# Side-chain preferences of a minibinder against EngB

A surface that mixes aromatic and aliphatic side chains with charged ones poses a chemical problem: a binder must cover the nonpolar groups while leaving nearby charges either solvated or paired. The largely helical site considered here, on the probable GTP-binding protein EngB of Lactobacillus delbrueckii subsp. bulgaricus, is such a surface. All structures and outcomes described here are computed predictions, and none has been measured.

Target sequence: MIINQSEFSVSAVKASQYPEGGLDEIALAGRSNVGKSSFINTLLQRKNLARTSSSPGKTQTLNFYRVDSDQADFYLVDVPGYGYAKVSKKQREEFGEMIQDYLETRAYLKGLILMIDGRHEPTVDDIAMYDYAQYLNLPILLVATKMDKIKKNAFNKTEAAFRKHLNLNKDNVTFLPFSSVTKLNVDQVKDWIQARLYEE

Starting minibinder sequence: RTLIARLYLLTIFGDDEAFIEAVDEVVEDVRETLGDEELIRRLRELKSMTPGERVKQVKIIGKLIREKRKALQ

Backbone model:
Amino acid sequence: MIINQSEFSVSAVKASQYPEGGLDEIALAGRSNVGKSSFINTLLQRKNLARTSSSPGKTQTLNFYRVDSDQADFYLVDVPGYGYAKVSKKQREEFGEMIQDYLETRAYLKGLILMIDGRHEPTVDDIAMYDYAQYLNLPILLVATKMDKIKKNAFNKTEAAFRKHLNLNKDNVTFLPFSSVTKLNVDQVKDWIQARLYEE
Amino acid sequence: RTLIARLYLLTIFGDDEAFIEAVDEVVEDVRETLGDEELIRRLRELKSMTPGERVKQVKIIGKLIREKRKALQ
Repeated sequence: MIINQSEFSVSAVKASQYPEGGLDEIALAGRSNVGKSSFINTLLQRKNLARTSSSPGKTQTLNFYRVDSDQADFYLVDVPGYGYAKVSKKQREEFGEMIQDYLETRAYLKGLILMIDGRHEPTVDDIAMYDYAQYLNLPILLVATKMDKIKKNAFNKTEAAFRKHLNLNKDNVTFLPFSSVTKLNVDQVKDWIQARLYEE
Repeated sequence: RTLIARLYLLTIFGDDEAFIEAVDEVVEDVRETLGDEELIRRLRELKSMTPGERVKQVKIIGKLIREKRKALQ
């Protein structure tokens, strides 16, 4: 897959705001600070297309990035990060409702990329999000981020730690180590996305 | 929206009160659609659990509910 063009398209908090036109969608989820913006920019070969949202009081949204490639045009959908400590209880619940509406009802959603910091074991929230995605029967790419900070001979230990907390012996999940710094497995991520866009 | 799926998300995004309220909604749905007193008992036990234990038990209960609904088809 060769990326020809990419751009921010729209922010949405409800279904009436989702893009029209029927392009397939791949969602990106993860804890705040997992490196989701860096992942998007690395994948799309951009410096500042996706930005970390850190402004207090800013409304969190689904952010749709249009991607035009040699294989297919699609959306990457940046889902608000979970576990952000400086949001109100009401805002957190609204995030959950927004995420539930999108993941459960969106017909064009073809898969979920769940990012977990590879330096640490999955958190309780990471496990809950994975279990939720599995309950929905979504195709899942499980990405261990920041793997440039782990010795290469420890990569198997990272996967083993993820397997200890998550059930990875399922047909709908793929595990990849990743680094925005070294661009580790960027092509394998693109291959996974392409396979989702040609299914069904 | 799926009621049991909301429990998964409320372990991440909800407080204790929101989670407990959602459990009551699931209990009513299970009573009406399955009539399974053991599932109802397990659902009610979630109210007294820690967040980490809730994550584990919601996964188990959600699987059981899905399996029982499939068996009724």

Each variant is compared with the parent sequence, meaning the best design up to that point.

## 1. R1M, A5G and Y8K

With R1M, A5G and Y8K, the variant scores about level with the starting design, which remains the parent. Binder Met1 loses the arginine's salt bridge to target Asp101, and Gly5 only grazes the target tyrosines that alanine lay against. Binder Lys8 pairs with target Asp131, but binder Lys59 gives up its own bridge to that carboxylate. Gains and losses may cancel.

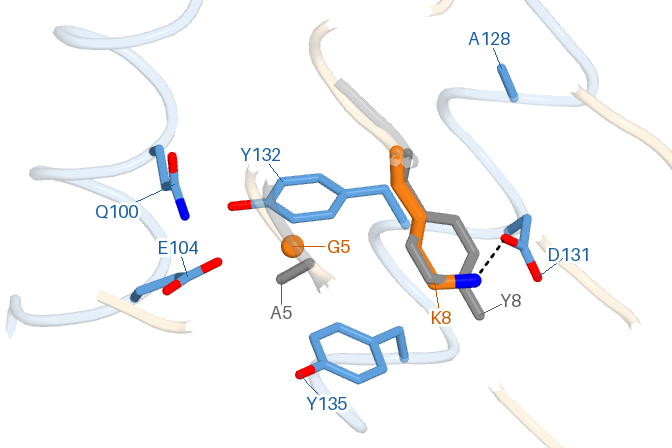
Y8K and A5G near target Asp131, Tyr132 and Tyr135, with old side chains in gray, new ones in orange and target residues in blue. These views use one predicted model apiece and draw its polar contacts as dashes; only those that persist from model to model count as bonds in the text.

## 2. R6N, L9I and G52E

The swaps R6N, L9I and G52E score slightly above the parent sequence, and all are carried forward. In the binder's first helix, Asn6 gives up a salt bridge to target Glu97, while Ile9 keeps leucine's contacts with target Gln100 and Tyr132 and adds Gly96. In its fourth helix, Glu52 rests against target Val124, which glycine hardly reached. Extra packing may outweigh the lost ion pair, although no single swap can be credited.

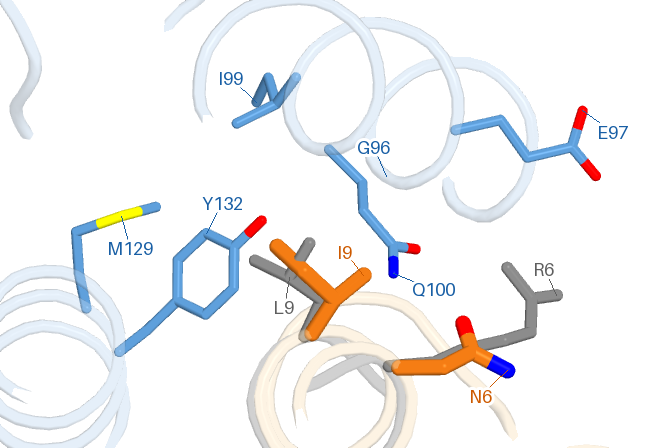
L9I and R6N beside target Gly96, Glu97, Gln100 and Tyr132.

## 3. D15L

D15L scores on a par with the parent sequence and is not kept. Asp15, in a binder loop, forms a salt bridge with target Lys89 but also lies near the like charge of Glu93. Leucine instead leans on target Arg92 and Glu93. Removing an attraction together with a repulsion plausibly leaves little net change in this background.

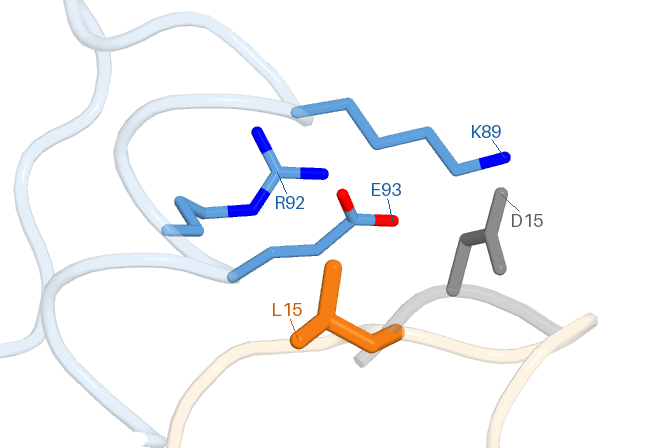
D15L with target Lys89, Arg92 and Glu93.

## 4. T2A and G62V

Combining T2A and G62V leaves the score essentially unchanged, so the parent stands. The hydrogen bond from binder position 2 to target Glu104 uses the binder's backbone, and alanine preserves it. Val62, in the binder's fourth helix, meets target Tyr135 more fully than glycine does, but the pair of swaps brings no evident benefit.

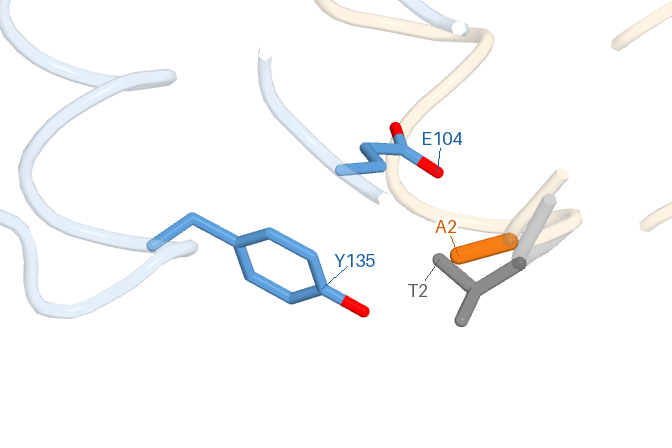
T2A near target Glu104 and Tyr135.

## 5. A5L and F13T

The variant carrying A5L and F13T scores far below the parent sequence and is dropped. In the parent's first helix, Ala5 touches target Tyr135, and Phe13 sits among target Tyr82, Phe95, Gly96, Ile99 and Met129. The variant cannot be placed reliably on the target, so its contacts are unknown. Crowding by leucine, loss of the aromatic ring, or their combination could be responsible.

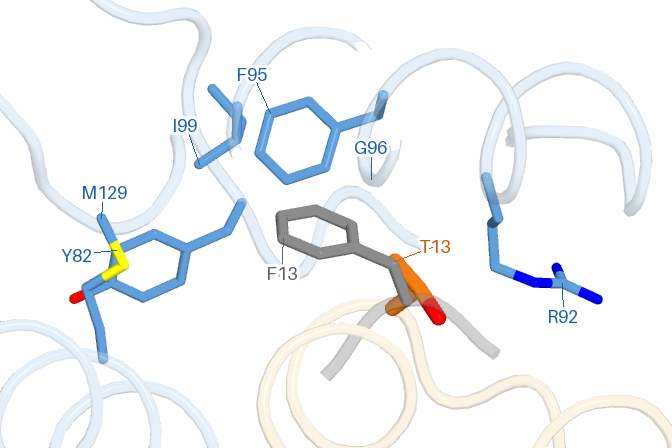
The site of F13T, with target Tyr82, Phe95, Ile99 and Met129.

## 6. Y8M

Y8M scores above the parent sequence and is adopted. Tyr8, in the binder's first helix, lies against target Asp131, Tyr132 and Tyr135, whereas methionine retains only the tyrosines. A flexible thioether side chain generally fits well against aromatic rings, which may help here, but the contacts alone do not explain the gain.

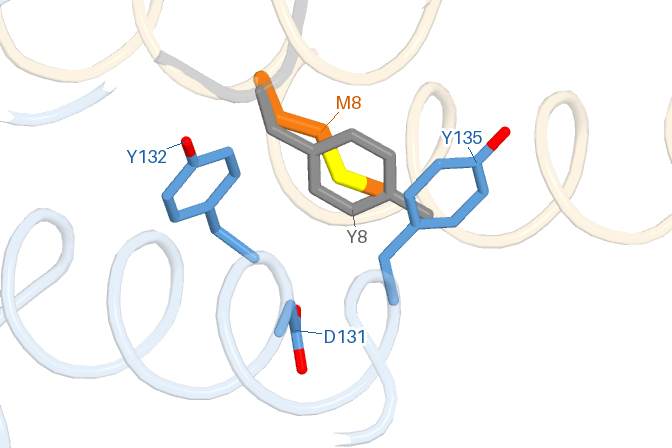
Y8M against target Asp131, Tyr132 and Tyr135.

## 7. E52F, K59H and R66N

Together, E52F, K59H and R66N in the binder's fourth helix score below the parent sequence, and none is retained. Phe52 covers target Val124 as glutamate did. Binder His59 loses the lysine's salt bridge to target Asp131, as expected of a shorter, mostly neutral side chain. Binder Asn66 still hydrogen-bonds to target Tyr135, but no longer to its backbone. Either polar change could contribute to the decline.

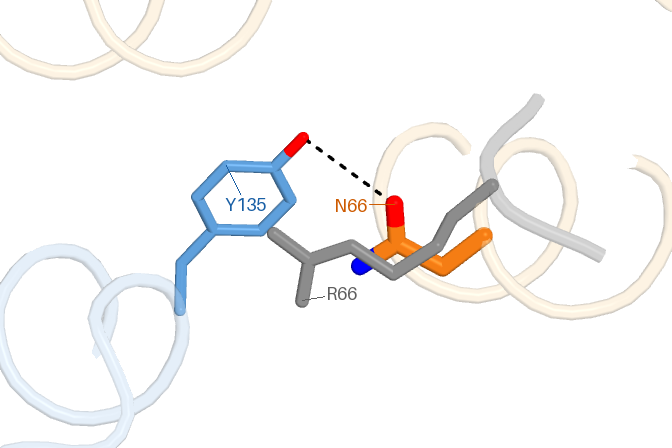
R66N beside target Tyr135.

## 8. R1H, K59H and R66I

With R1H, K59H and R66I, the design scores below the parent sequence and is set aside. Binder position 1 shifts from target Gln100 to Glu104. His59 again lacks the bridge to target Asp131, and binder Ile66 touches target Tyr135 without hydrogen-bonding to it. The resemblance to variant 7 suggests that long, cationic side chains suit this edge of the site, though it does not separate positions 59 and 66.

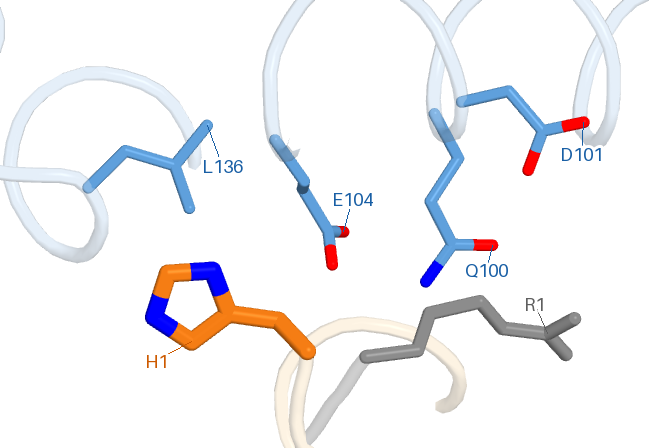
R1H near target Gln100, Asp101 and Glu104.

## 9. F13M and R66K

F13M with R66K scores far below the parent sequence, which stays in place. Binder Lys66 reproduces arginine's hydrogen bond to the backbone of target Tyr135. Binder Met13 keeps target Phe95 and Gly96 but trades Tyr82 and Ile99 for Arg92, and binder Asp15 loses its bridge to target Lys89. The disturbance appears to centre on position 13 and the adjoining loop, although a cost from R66K cannot be excluded.

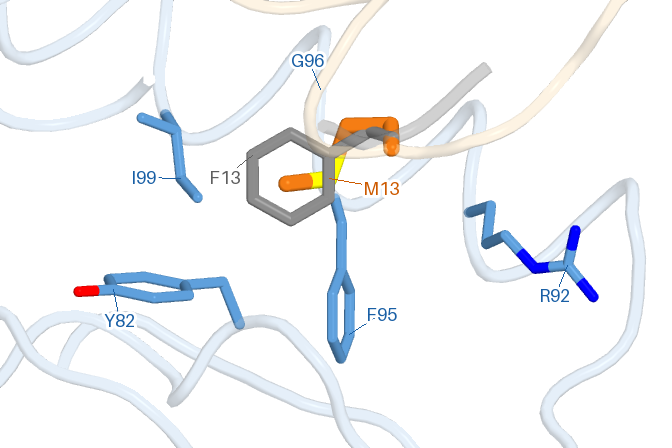
F13M among target Tyr82, Arg92, Phe95, Gly96 and Ile99.

## 10. N6H, F13A and V55E

The combination of N6H, F13A and V55E scores far below the parent sequence and is discarded. No dependable binding geometry emerges. Alanine removes the ring that contacted target Tyr82, Phe95 and Ile99, while binder Glu55 puts a charge where valine met the nonpolar target residues Val124, Ile127 and Ala128. Both are plausible costs. Binder Asn6 had only brushed target Gln100, and the effect of replacing it is unknown.

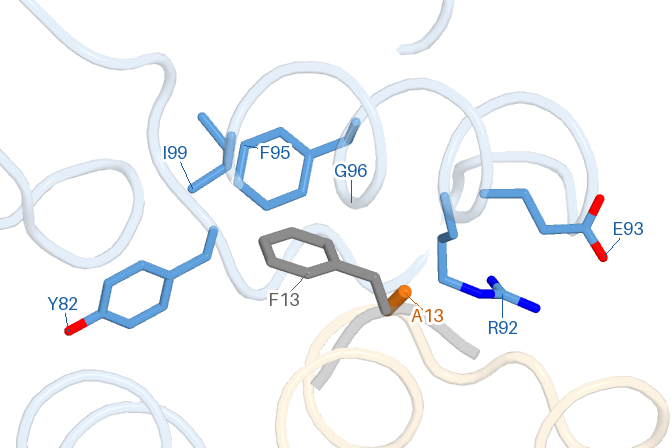
The site of F13A, with target Tyr82, Phe95, Gly96 and Ile99.

## 11. D15L

Made in the parent that carries Met8, D15L scores far below that sequence and is rejected. Leucine contacts target Lys89, Arg92 and Glu93 but cannot form aspartate's salt bridge. Binder Ile12 also loses target Asp125, and binder Val55 loses target Val124. The same losses were harmless in variant 3, whose parent differs only at position 8, so the effect seems to depend on background in a way the contacts do not explain.

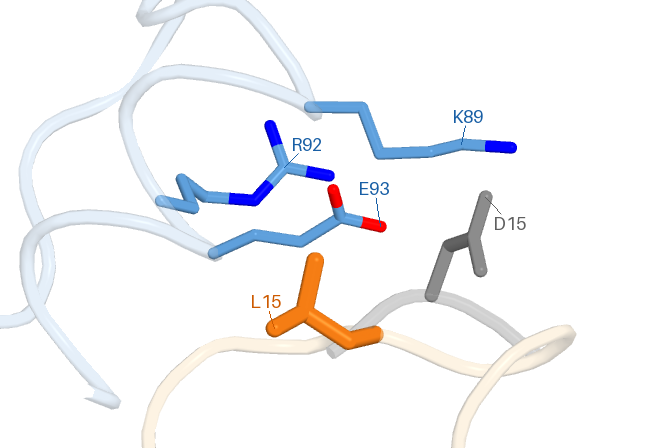
D15L beside target Lys89, Arg92 and Glu93.

## 12. M8K and F13I

A variant bearing M8K and F13I scores far below the parent sequence, and neither swap is kept. Binder Lys8 stays against the target tyrosines and adds a bridge to target Asp131. Binder Ile13 loses target Tyr82 and Ile99 and engages Arg92, while the bridge from binder Asp15 to target Lys89 disappears. This echoes variant 9 and may reflect a similar rearrangement, though the swaps are not tested separately.

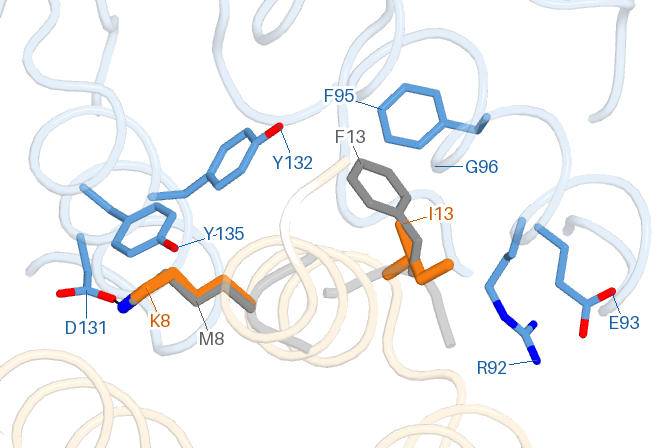
F13I and M8K with target Arg92, Phe95, Asp131, Tyr132 and Tyr135.

## 13. A5G and M8Y

Pairing A5G with M8Y gives a design that scores above the parent sequence and replaces it. The restored binder Tyr8 regains target Asp131. Binder Gly5 largely relinquishes target Tyr132 and Tyr135, while the backbone of binder Thr2 gains hydrogen bonds to target Gln100 and Glu104.

This design differs from variant 2 only by A5G, so the successive gains suggest that glycine helps when position 8 is tyrosine. Glycine usually destabilizes a helix, but removing the methyl group here may let the binder's N-terminus settle closer.

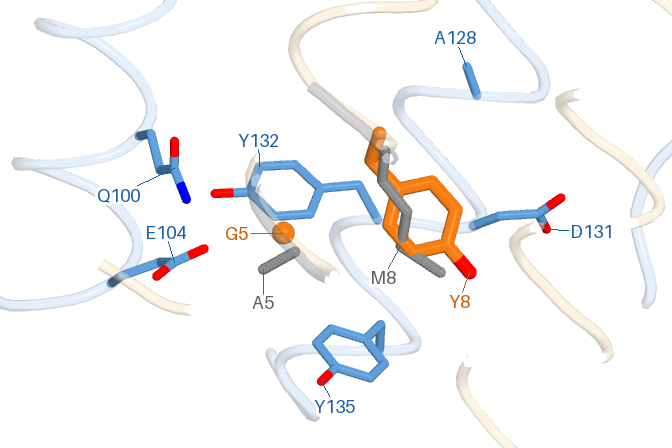
M8Y and A5G near target Gln100, Glu104, Asp131, Tyr132 and Tyr135.

## 14. I12R

I12R scores below the parent sequence and is not carried forward. Ile12, in the binder's first helix, nestles against target Tyr82, Asp125, Ala128 and Met129. Arginine forms a salt bridge with Asp125 and reaches Val124, but abandons Tyr82 and Met129, and binder Thr2 loses hydrogen bonds as well. The new ion pair apparently does not repay these losses.

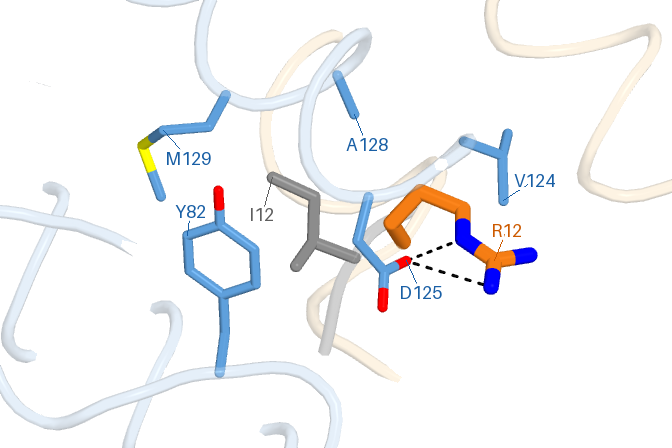
I12R among target Tyr82, Val124, Asp125, Ala128 and Met129.

## 15. Y8F and G62S

After Y8F and G62S, the variant scores about the same as the parent sequence, which is retained. Binder Phe8 keeps the tyrosine's contacts with target Asp131, Tyr132 and Tyr135, suggesting that the hydroxyl is dispensable. Binder Ser62 adds contact with target Tyr135, as valine did, again with no apparent reward.

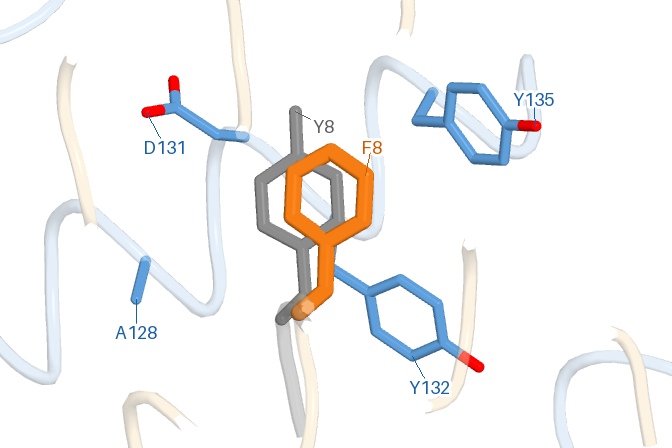
Y8F against target Ala128, Asp131, Tyr132 and Tyr135.

## 16. T11I

The single swap T11I scores slightly above the parent sequence and is kept. Like threonine, isoleucine at this first-helix position only skims the target, near Val124, Asp125 and Ala128, but binder Tyr8 now reaches target Ala128. The small gain may come from that adjustment or from isoleucine's greater helix propensity.

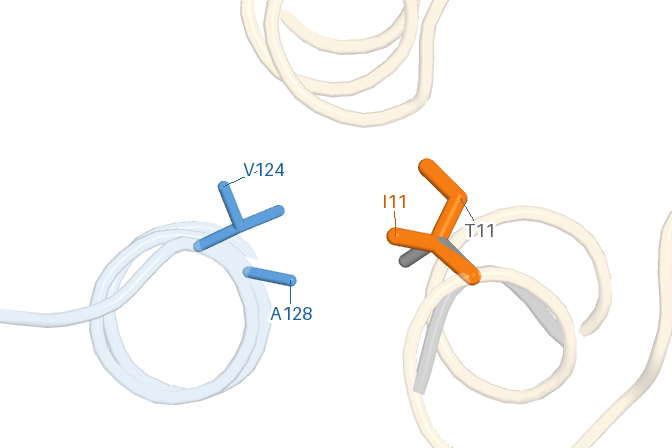
T11I near target Val124 and Ala128.

## 17. F13T

On its own, F13T scores about level with the parent sequence and is not adopted. Threonine keeps target Phe95 but loses Tyr82, Gly96 and Ile99. Binder Ile9 now reaches target Ile99, and binder Ile11 settles on target Ala128, which may compensate. The ring is thus not indispensable in this background, and the earlier large declines cannot be assigned to its loss alone.

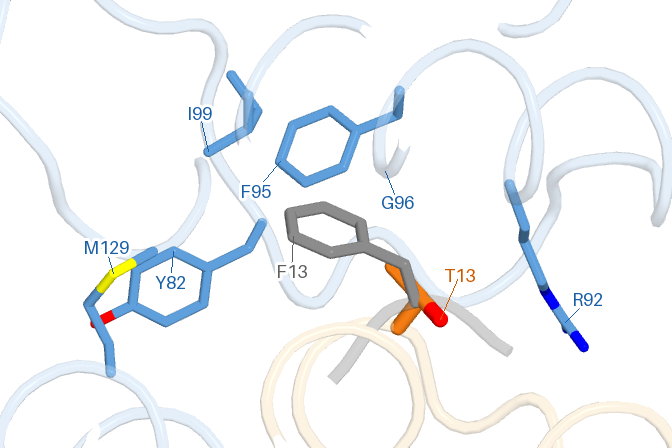
F13T with target Tyr82, Phe95, Gly96 and Ile99.

## The resulting design and what the site favors

The best design is variant 16, which scores far above the start and differs from it by A5G, R6N, L9I, T11I and G52E. Its interface is predicted with confidence.

Final sequence: RTLIGNLYILIIFGDDEAFIEAVDEVVEDVRETLGDEELIRRLRELKSMTPEERVKQVKIIGKLIREKRKALQ

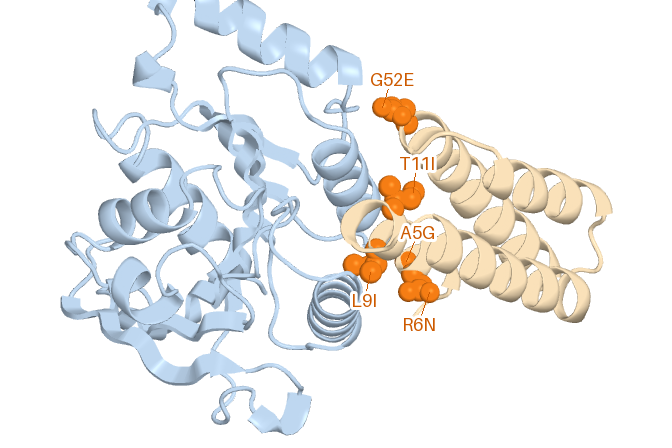
The final complex, with the target in pale blue, the binder in pale orange and side chains that differ from the start as orange spheres.

The predictions favor a nonpolar face on the binder's first helix. Ile4 and an aromatic residue or methionine at position 8 meet target Tyr135, with position 8 also covering Tyr132. Binder Ile9 spans target Gly96, Gln100 and Tyr132, and binder Ile12 reaches target Tyr82 and Met129. Glycine at 5 suits a design with Tyr8, and isoleucine at 11 helps slightly. Phenylalanine is the safest choice at 13, facing target Phe95 and Ile99, although threonine is tolerated in the final background.

Around this core, the favored designs place binder Val55 against target Ile127 and Ala128. They also keep polar links from binder Lys59 to target Asp131, binder Arg66 to the backbone of target Tyr135, binder Asp15 to target Lys89, and the binder's N-terminal backbone to target Gln100 and Glu104. Enlarging binder position 62 shows no benefit.

The predictions disfavor arginine at binder position 12 and, in one background, leucine at 15. Leucine at 5, glutamate at 55, histidine at 59 and replacements for Arg66 also warrant caution, although the evidence against them comes only from combined swaps.